The starting design was a 90-residue minibinder against the two component regulator propeller from the FCB group, possibly just one domain of that protein. It lay with its first helix across the target's surface and its second strand paired with a target strand. All structures and binding effects described here were computed, and none was measured in a lab.

Target: MVNSIAIDGSGNKWFGTYRGGLAKFDGTNWTAYYTENSGLPNDYIYSIAIDGSGNKWIGTKGGLAKFDNKSWTVYKSANSGLLDDTVLSIAIDGSGNKWIGTYSGGLEVYKEGGVVSVK

Starting design: MSNFRKFTFETVADAARARAEFMRDALENEDEGIFIAKVRLPDGTIQAIMGYLNLDEETEERLYELFEKIAEEYGEDEEPVDLDEWLEEQ

Here is the predicted structure of the unmutated complex.
């Protein structure tokens, strides 16, 4: 079951799945990422966006994850300005700001420099 | 076949709001088979595909209202799209 798809600058397709984690298809091979084999914070994937540097930003039931193909960084309400751990949407604007919609409502913005604030 | 609609949004904020609203609706109704994709067009607008892989008649009627709301508030609604064909175009 697939919930979300994003396509990176190399044409790889990244699939977020309901309870199945994150999958990448490079045109030939599949690579799977889930909580047990990676730093992914939760296997429920709701949104995927890819920034200009190629980082994958993944909205999950357990937080917001950033993946640079090597390392995982996880943002949760306990360790960041994120207001709700259930991240439903991520969109990245032309300036690199991450617009984040959470289940509790509202839109949060993550800017270069680590500031998250939303109206 | 597949009940997918293509939307075009002028801003990233509108795309994020629309996607969150679609996902919130799906979660509140415990829907399955959800599919969303986004791609940024060269002119700065965002194209998004939203829909369900296995849509039944009751869910389809509820989604008509949601998709119309999304198109009116956040972006322009476009014709239904074949998911495999859209993926190949990307």
């Amino acid at each position: 079951m697939v919930n979300s798809i994003a396509i990176d600058g190399s044409g790889n397709k990244w699939f977020g799945t309901y309870r199945g984690g994150l999958a990448k298809f490079d045109g030939t091979n599949w690579t799977a990422y889930y909580t047990e084999n990676s730093g992914l914070p939760n296997d429920y994937i709701y949104s995927i966006a890819i920034d200009g540097s190629g980082n994958k930003w993944i909205g999950t039931k357990g937080g917001l994850a950033k993946f640079d193909n090597k390392s995982w960084t996880v943002y949760k309400s306990a360790n960041s300005g994120l207001l709700d751990d259930t991240v439903l949407s991520i969109a990245i604007d032309g300036s690199g700001n991450k617009w984040i919609g959470t289940y509790s409502g509202g839109l949060e913005v993550y800017k270069e420099g680590g500031v998250v604030s939303v109206k | 076949m597949s009940n997918f609609r293509k939307f075009t949004f002028e801003t990233v904020a509108d795309a994020a709001r629309a996607r969150a609203e679609f996902m919130r609706d799906a979660l509140e109704n415990e829907d399955e088979g959800i599919f969303i994709a986004k791609v940024r067009l060269p002119d700065g607008t965002i194209q998004a595909i939203m829909g369900y892989l296995n849509l039944d008649e009751e869910t389809e009627e509820r989604l008509y209202e949601l998709f119309e709301k999304i198109a009116e508030e956040y972006g322009e609604d476009e014709e239904p799209v074949d998911l495999d064909e859209w993926l190949e175009e990307q």

Along the binder's first helix, V12 and A13 sat against target W99, while M23, R24 and L27 covered target Y46, L88 and Y103. Binder I36 made backbone hydrogen bonds with target N3 and I5, and the C-terminal end rested on target I5 and I7. Each design below was made from the baseline, meaning the best design up to that point.

The first design changed M to Q at position 23, F to L at 35, A to N at 37 and L to F at 87. Predicted affinity was about the same. Q23 gained a hydrogen bond to the target's Y46 backbone, and N37 bonded to target S47 and I48. Binder R19, however, lost its bonds to target S4 and Y46, so new polar contacts may simply have displaced old ones.

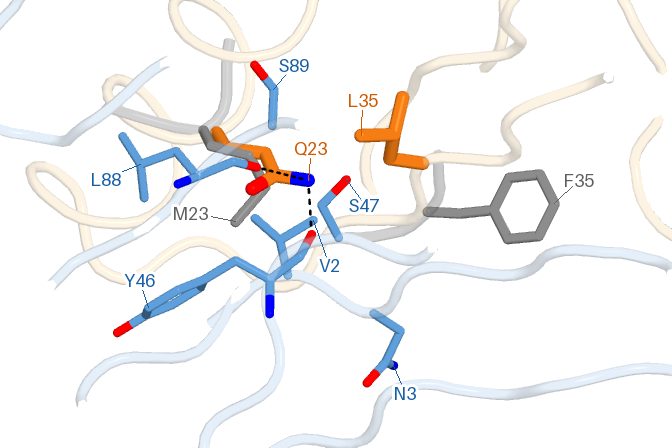
Positions 35 (F to L) and 23 (M to Q) near target V2, N3, Y46 and L88, with old side chains in gray (overlaid on the new pose), new ones in orange and target residues in blue. Dashes in these pictures mark polar contacts in a single prediction; the text counts only contacts that most of the models share.

Next came R to Y at position 19, A to H at 20 and I to S at 36, with an essentially neutral predicted effect. Y19 hydrogen-bonded to target S47, and H20 reached target G101, T102 and G106, which alanine had largely left uncovered. Against that, the pose shifted and position 36 lost its strand pairing.

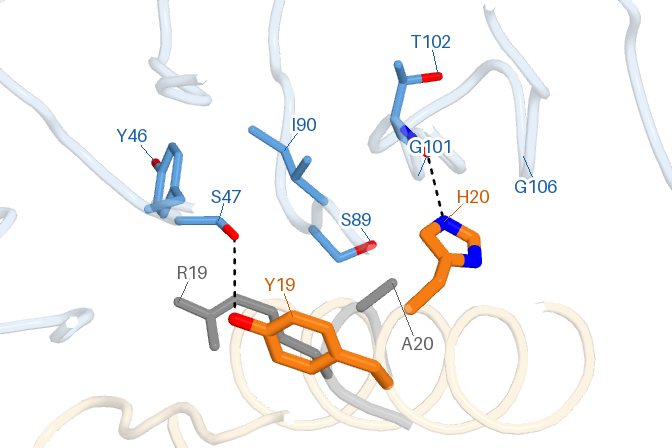
R to Y at position 19 and A to H at 20, with target Y46, S47, G101 and T102.

Replacing A with V at position 13, A with L at 16, R with K at 19 and K with R at 38 was predicted to destabilize the complex. No reliable pose emerged. The alanines had sat close to target W99 and S89, so crowding by larger side chains was one possible cause.

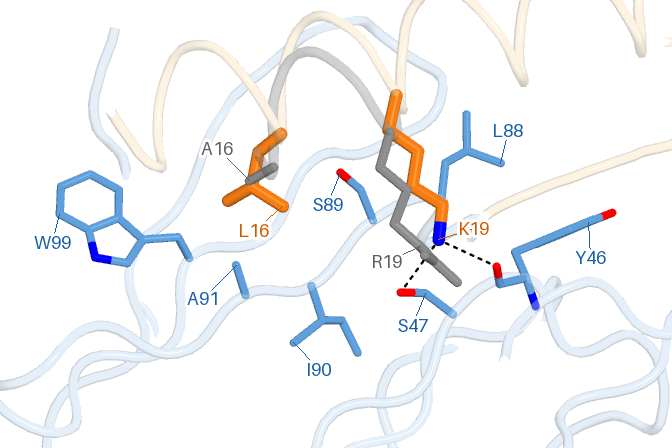
R to K at position 19 and A to L at 16, near target Y46, S89 and W99.

With G to P at position 33 and A to Q at 37, predicted affinity hardly moved. Both positions only grazed the target before and after, and the backbone bond to target N3 just passed from binder I36 to F35.

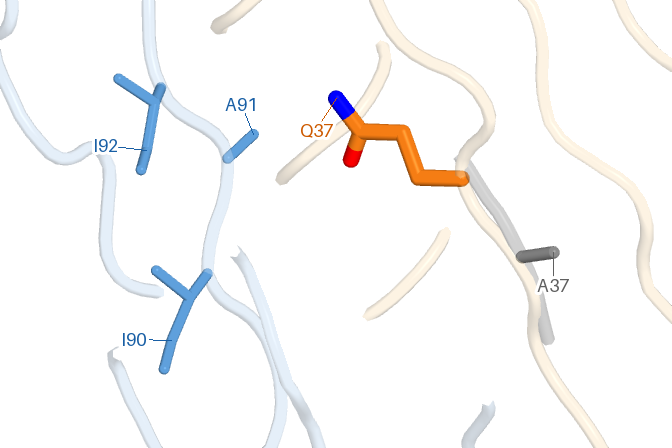
A to Q at position 37 beside target I90, A91 and I92, with the old binder overlaid on the new pose.

A design with A to L at position 20 and K to Q at 38 was expected to be a stronger binder, and it became the baseline. Where alanine had made only glancing contact, L20 nestled against target L88, G101, T102, G106 and L107. Glycines leave room for a partner's side chain, and leucine could fill it without burying a polar group. Q38 gave up the lysine's bond to the target's I90 backbone. The added packing seemed the likelier source of the gain, though neither replacement was tried alone.

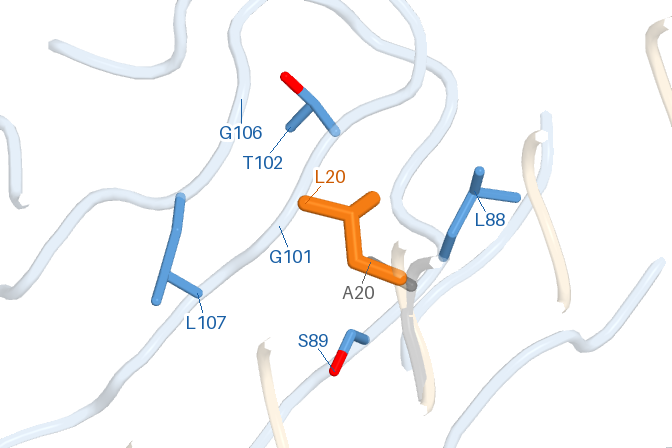
A to L at position 20 among target L88, G101, T102, G106 and L107.

For L to F at position 27, E to Y at 28 and R to E at 40, the predicted effect was strongly negative, and the binder could not be placed with confidence. L27 and E28 had both leaned on target Y103, where adjacent aromatic rings might have been too bulky. The charge reversal also removed the arginine that had bonded to the target's I92 backbone.

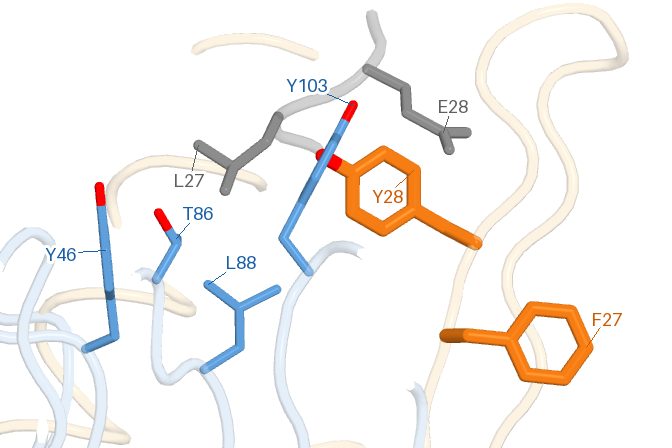
L to F at position 27 and E to Y at 28, overlaid on the earlier pose beside target Y46, L88 and Y103.

The combination of R to E at position 17, R to M at 19 and E to D at 28 was predicted to stabilize the complex and was carried forward. E17 mostly withdrew from target L107, and M19 dropped the arginine's bonds to target S4 and Y46. The shorter D28 added a hydrogen bond to target Y103, while binder Q38 now bonded to the target's I90 backbone. Taking arginines off a largely uncharged surface may also have reduced the cost of shedding water.

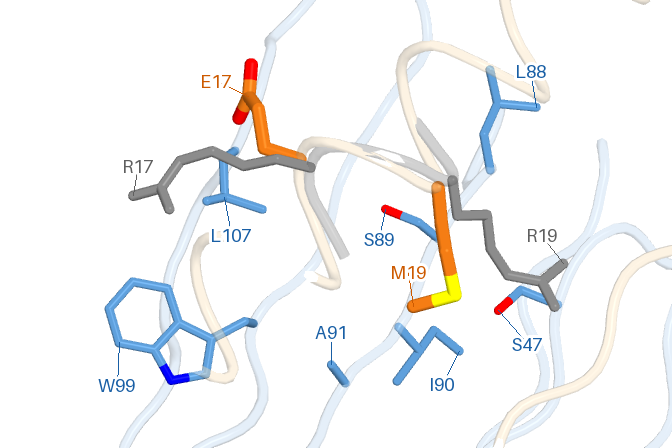
R to M at position 19 and R to E at 17, with target S89, I90, W99 and L107.

Predicted affinity was lower after E to Y at position 32, V to I at 39 and Q to N at 90. Y32 found target Y18, I39 stayed out of the interface, and N90 exchanged packing on target I7 for a backbone hydrogen bond with target K13. Losing I7 may have mattered, but the contacts gave no clear explanation.

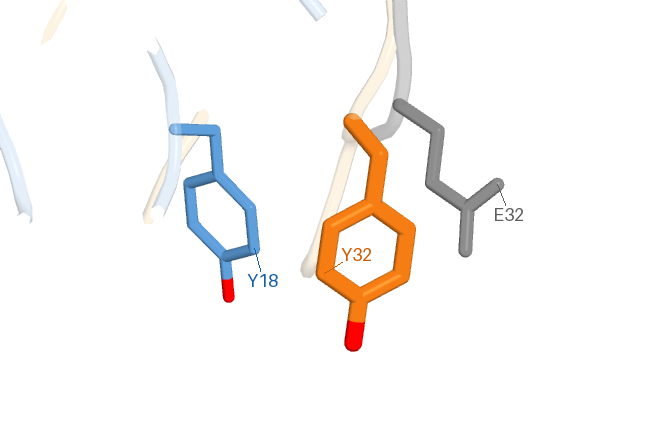
E to Y at position 32 next to target Y18.

Changing A to G at position 16, L to F at 27 and Q to E at 38 gave what was expected to be a weaker binder. F27 spread beyond the leucine's contacts to target T86 and Y103. But G16 lost the hydrogen bond to target S89 and the packing on W99, and E38 lost the bond to the target's I90 backbone. Glycine tends to loosen a helix, and a charged glutamate cannot donate a hydrogen bond to a carbonyl, so either could have outweighed the extra packing.

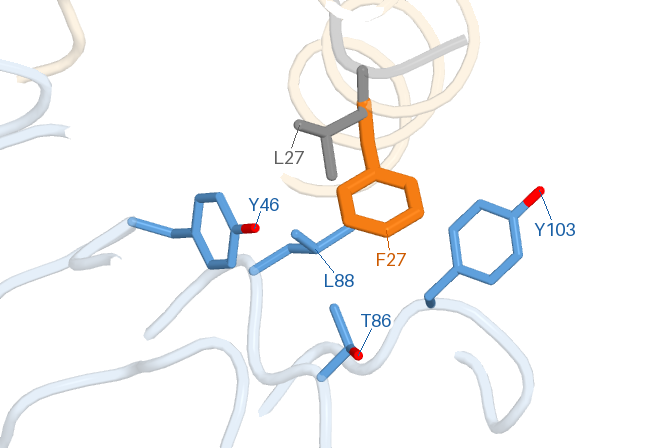
L to F at position 27 among target Y46, T86, L88 and Y103.

The pair I to F at position 36 and Q to R at 38 had a negative predicted effect. F36 kept the strand pairing, with its side chain touching target S47 instead of S4. R38 lay against target A91 without the bond to I90, again suggesting that glutamine suited this spot.

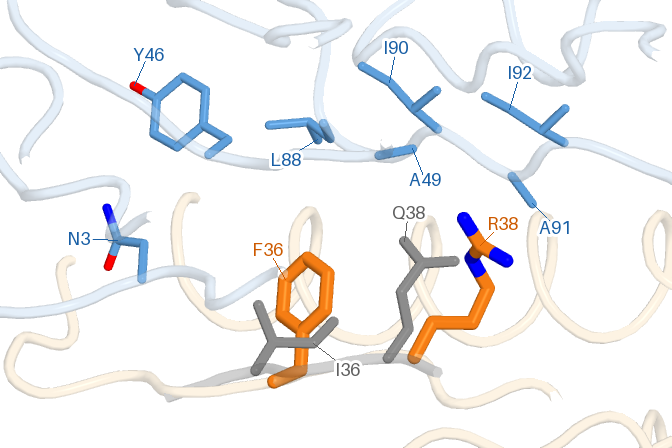
I to F at position 36 and Q to R at 38, near target N3, I90 and A91.

Another design took V to K at position 12, A to N at 16, L to F at 27 and D to N at 28. It was predicted to destabilize the complex severely and yielded no dependable pose. Lysine put a charge where valine had packed against target A91, I92, D93 and W99, and asparagine added polar bulk beside W99. Both were plausible culprits, as were the replacements facing target Y103.

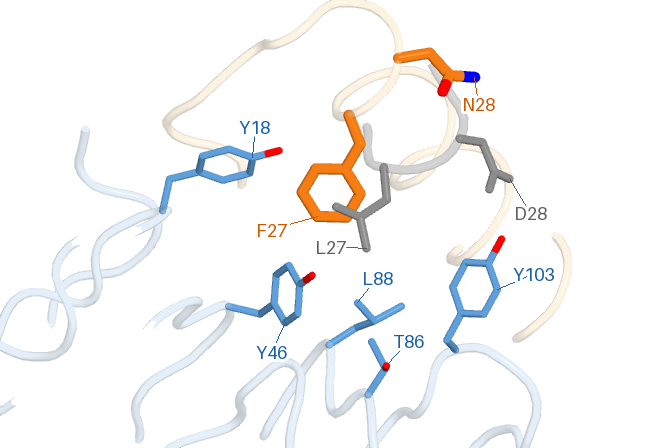
L to F at position 27 and D to N at 28, near target Y46, L88 and Y103.

With V to P at position 12, I to A at 34, F to I at 35 and E to K at 73, predicted affinity was higher, making this the new baseline. P12 held on to target A91, I92 and D93 but released W99. I35 kept target I5 and let go of V2, and binder L83 now reached I5 too. A34 remained marginal and K73 made no steady contact. Closer packing around I5 may have helped, although the contacts could not assign the credit.

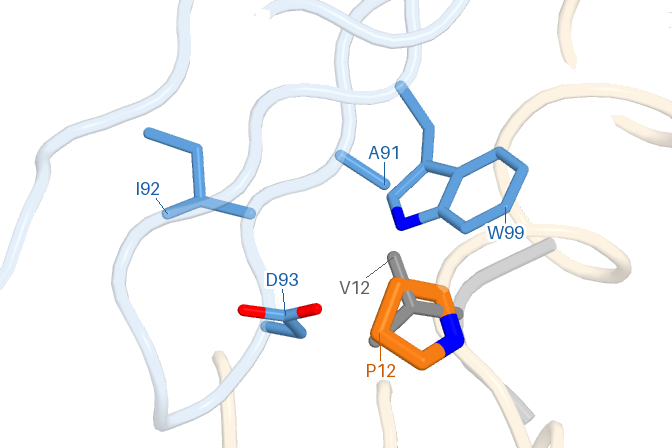
V to P at position 12 beside target A91, I92, D93 and W99.

A much weaker binder was expected from E to Y at position 32 with T to S at 45. E32 had only brushed the target, and neither new residue contacted it steadily. Yet the pose shifted, breaking the pairing of binder I36 with target N3 and I5 and the bond from Q38 to the target's I48 backbone. The effect was presumably indirect.

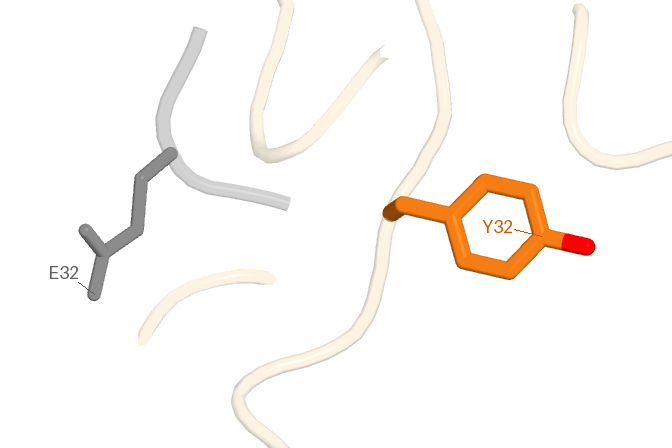
E to Y at position 32, with the old binder overlaid on the new pose and no target residue near enough to draw.

Shortening L to V at position 87 and Q to N at 90 lowered predicted affinity. V87 still touched target I5 and K13, and N90 still touched I7, so the contacts did not account for the drop.

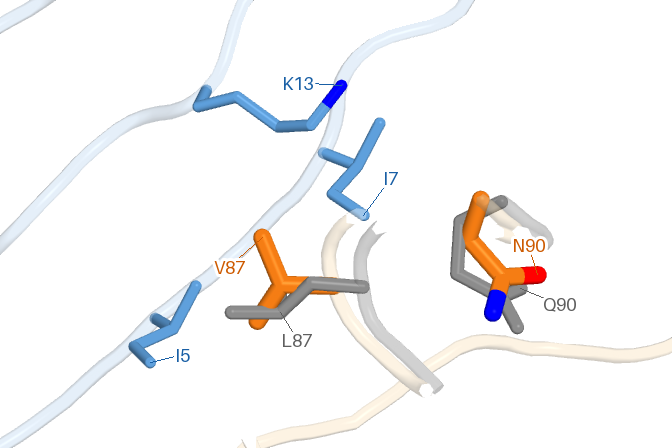
L to V at position 87 and Q to N at 90, with target I5, I7 and K13.

When E to Y at position 32 was combined with Q to N at 90, the predicted effect was strongly negative. N90 left target I7, Y32 had no steady partner, and the binder moved, again losing the strand pairing at I36. Every design containing either replacement had fallen below its baseline, though neither was tested alone.

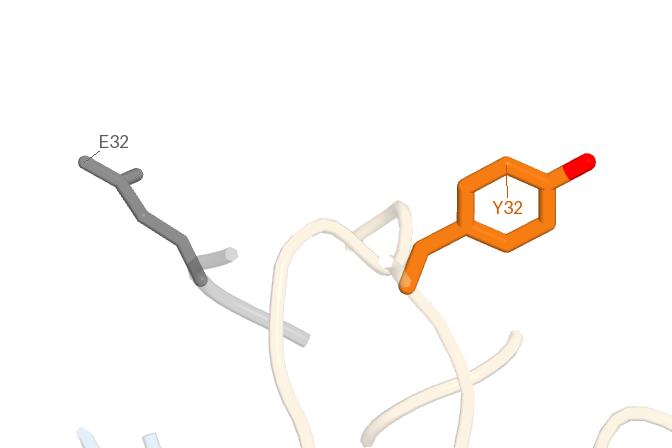
E to Y at position 32, with the old binder superposed on the new pose and the target too distant to show.

E to I at position 21 with L to V at 87 left predicted affinity roughly unchanged. Position 21 stayed off the interface, and V87 retained the leucine's contacts with target I5 and K13. Valine therefore looked tolerable, which pointed to N90 as the likelier problem when those two were paired.

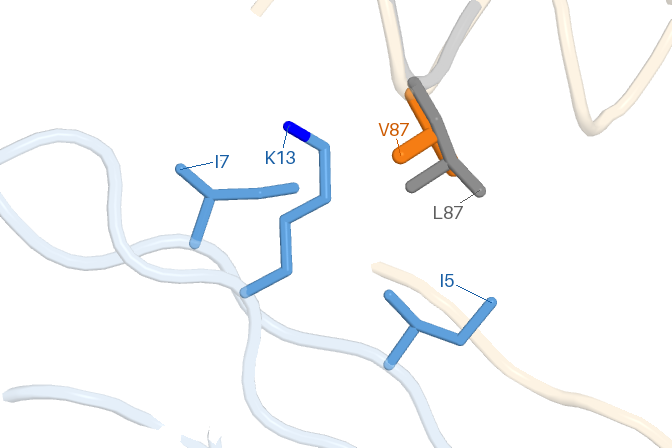
L to V at position 87 near target I5, I7 and K13.

The best design overall carried P12, E17, M19, L20, D28, A34, I35, Q38 and K73. It had a confidently modelled interface and a far higher predicted affinity than the start.

Final design: MSNFRKFTFETPADAAEAMLEFMRDALDNEDEGAIIAQVRLPDGTIQAIMGYLNLDEETEERLYELFEKIAEKYGEDEEPVDLDEWLEEQ

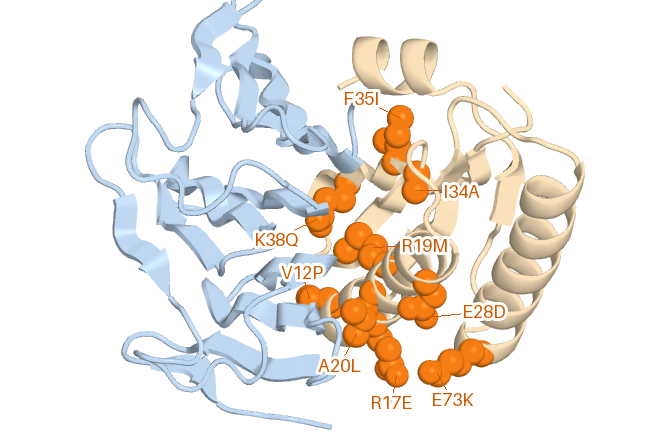
The whole final complex, with the target in pale blue, the binder in pale orange and the side chains changed from the start as orange spheres.

For this target, the predictions favored a mostly nonpolar helix face: a compact residue at binder position 12, alanines at 13 and 16 against target W99, and leucine at 20 over target G101 and G106. Binder M23 and L27 covered target Y46 and L88, while R24 and D28 supplied hydrogen bonds at target Y103. They also favored backbone pairing of binder position 36 with target N3 and I5, a neutral glutamine at 38 to bond with the backbone of target I48 and I90, and hydrophobic residues at 35, 83, 86 and 87 around target I5 and I7. The replacements to avoid, all judged in combinations, were lysine at 12, glycine or larger residues at 16, phenylalanine at 27, tyrosine at 32, a charge at 38 and asparagine at 90.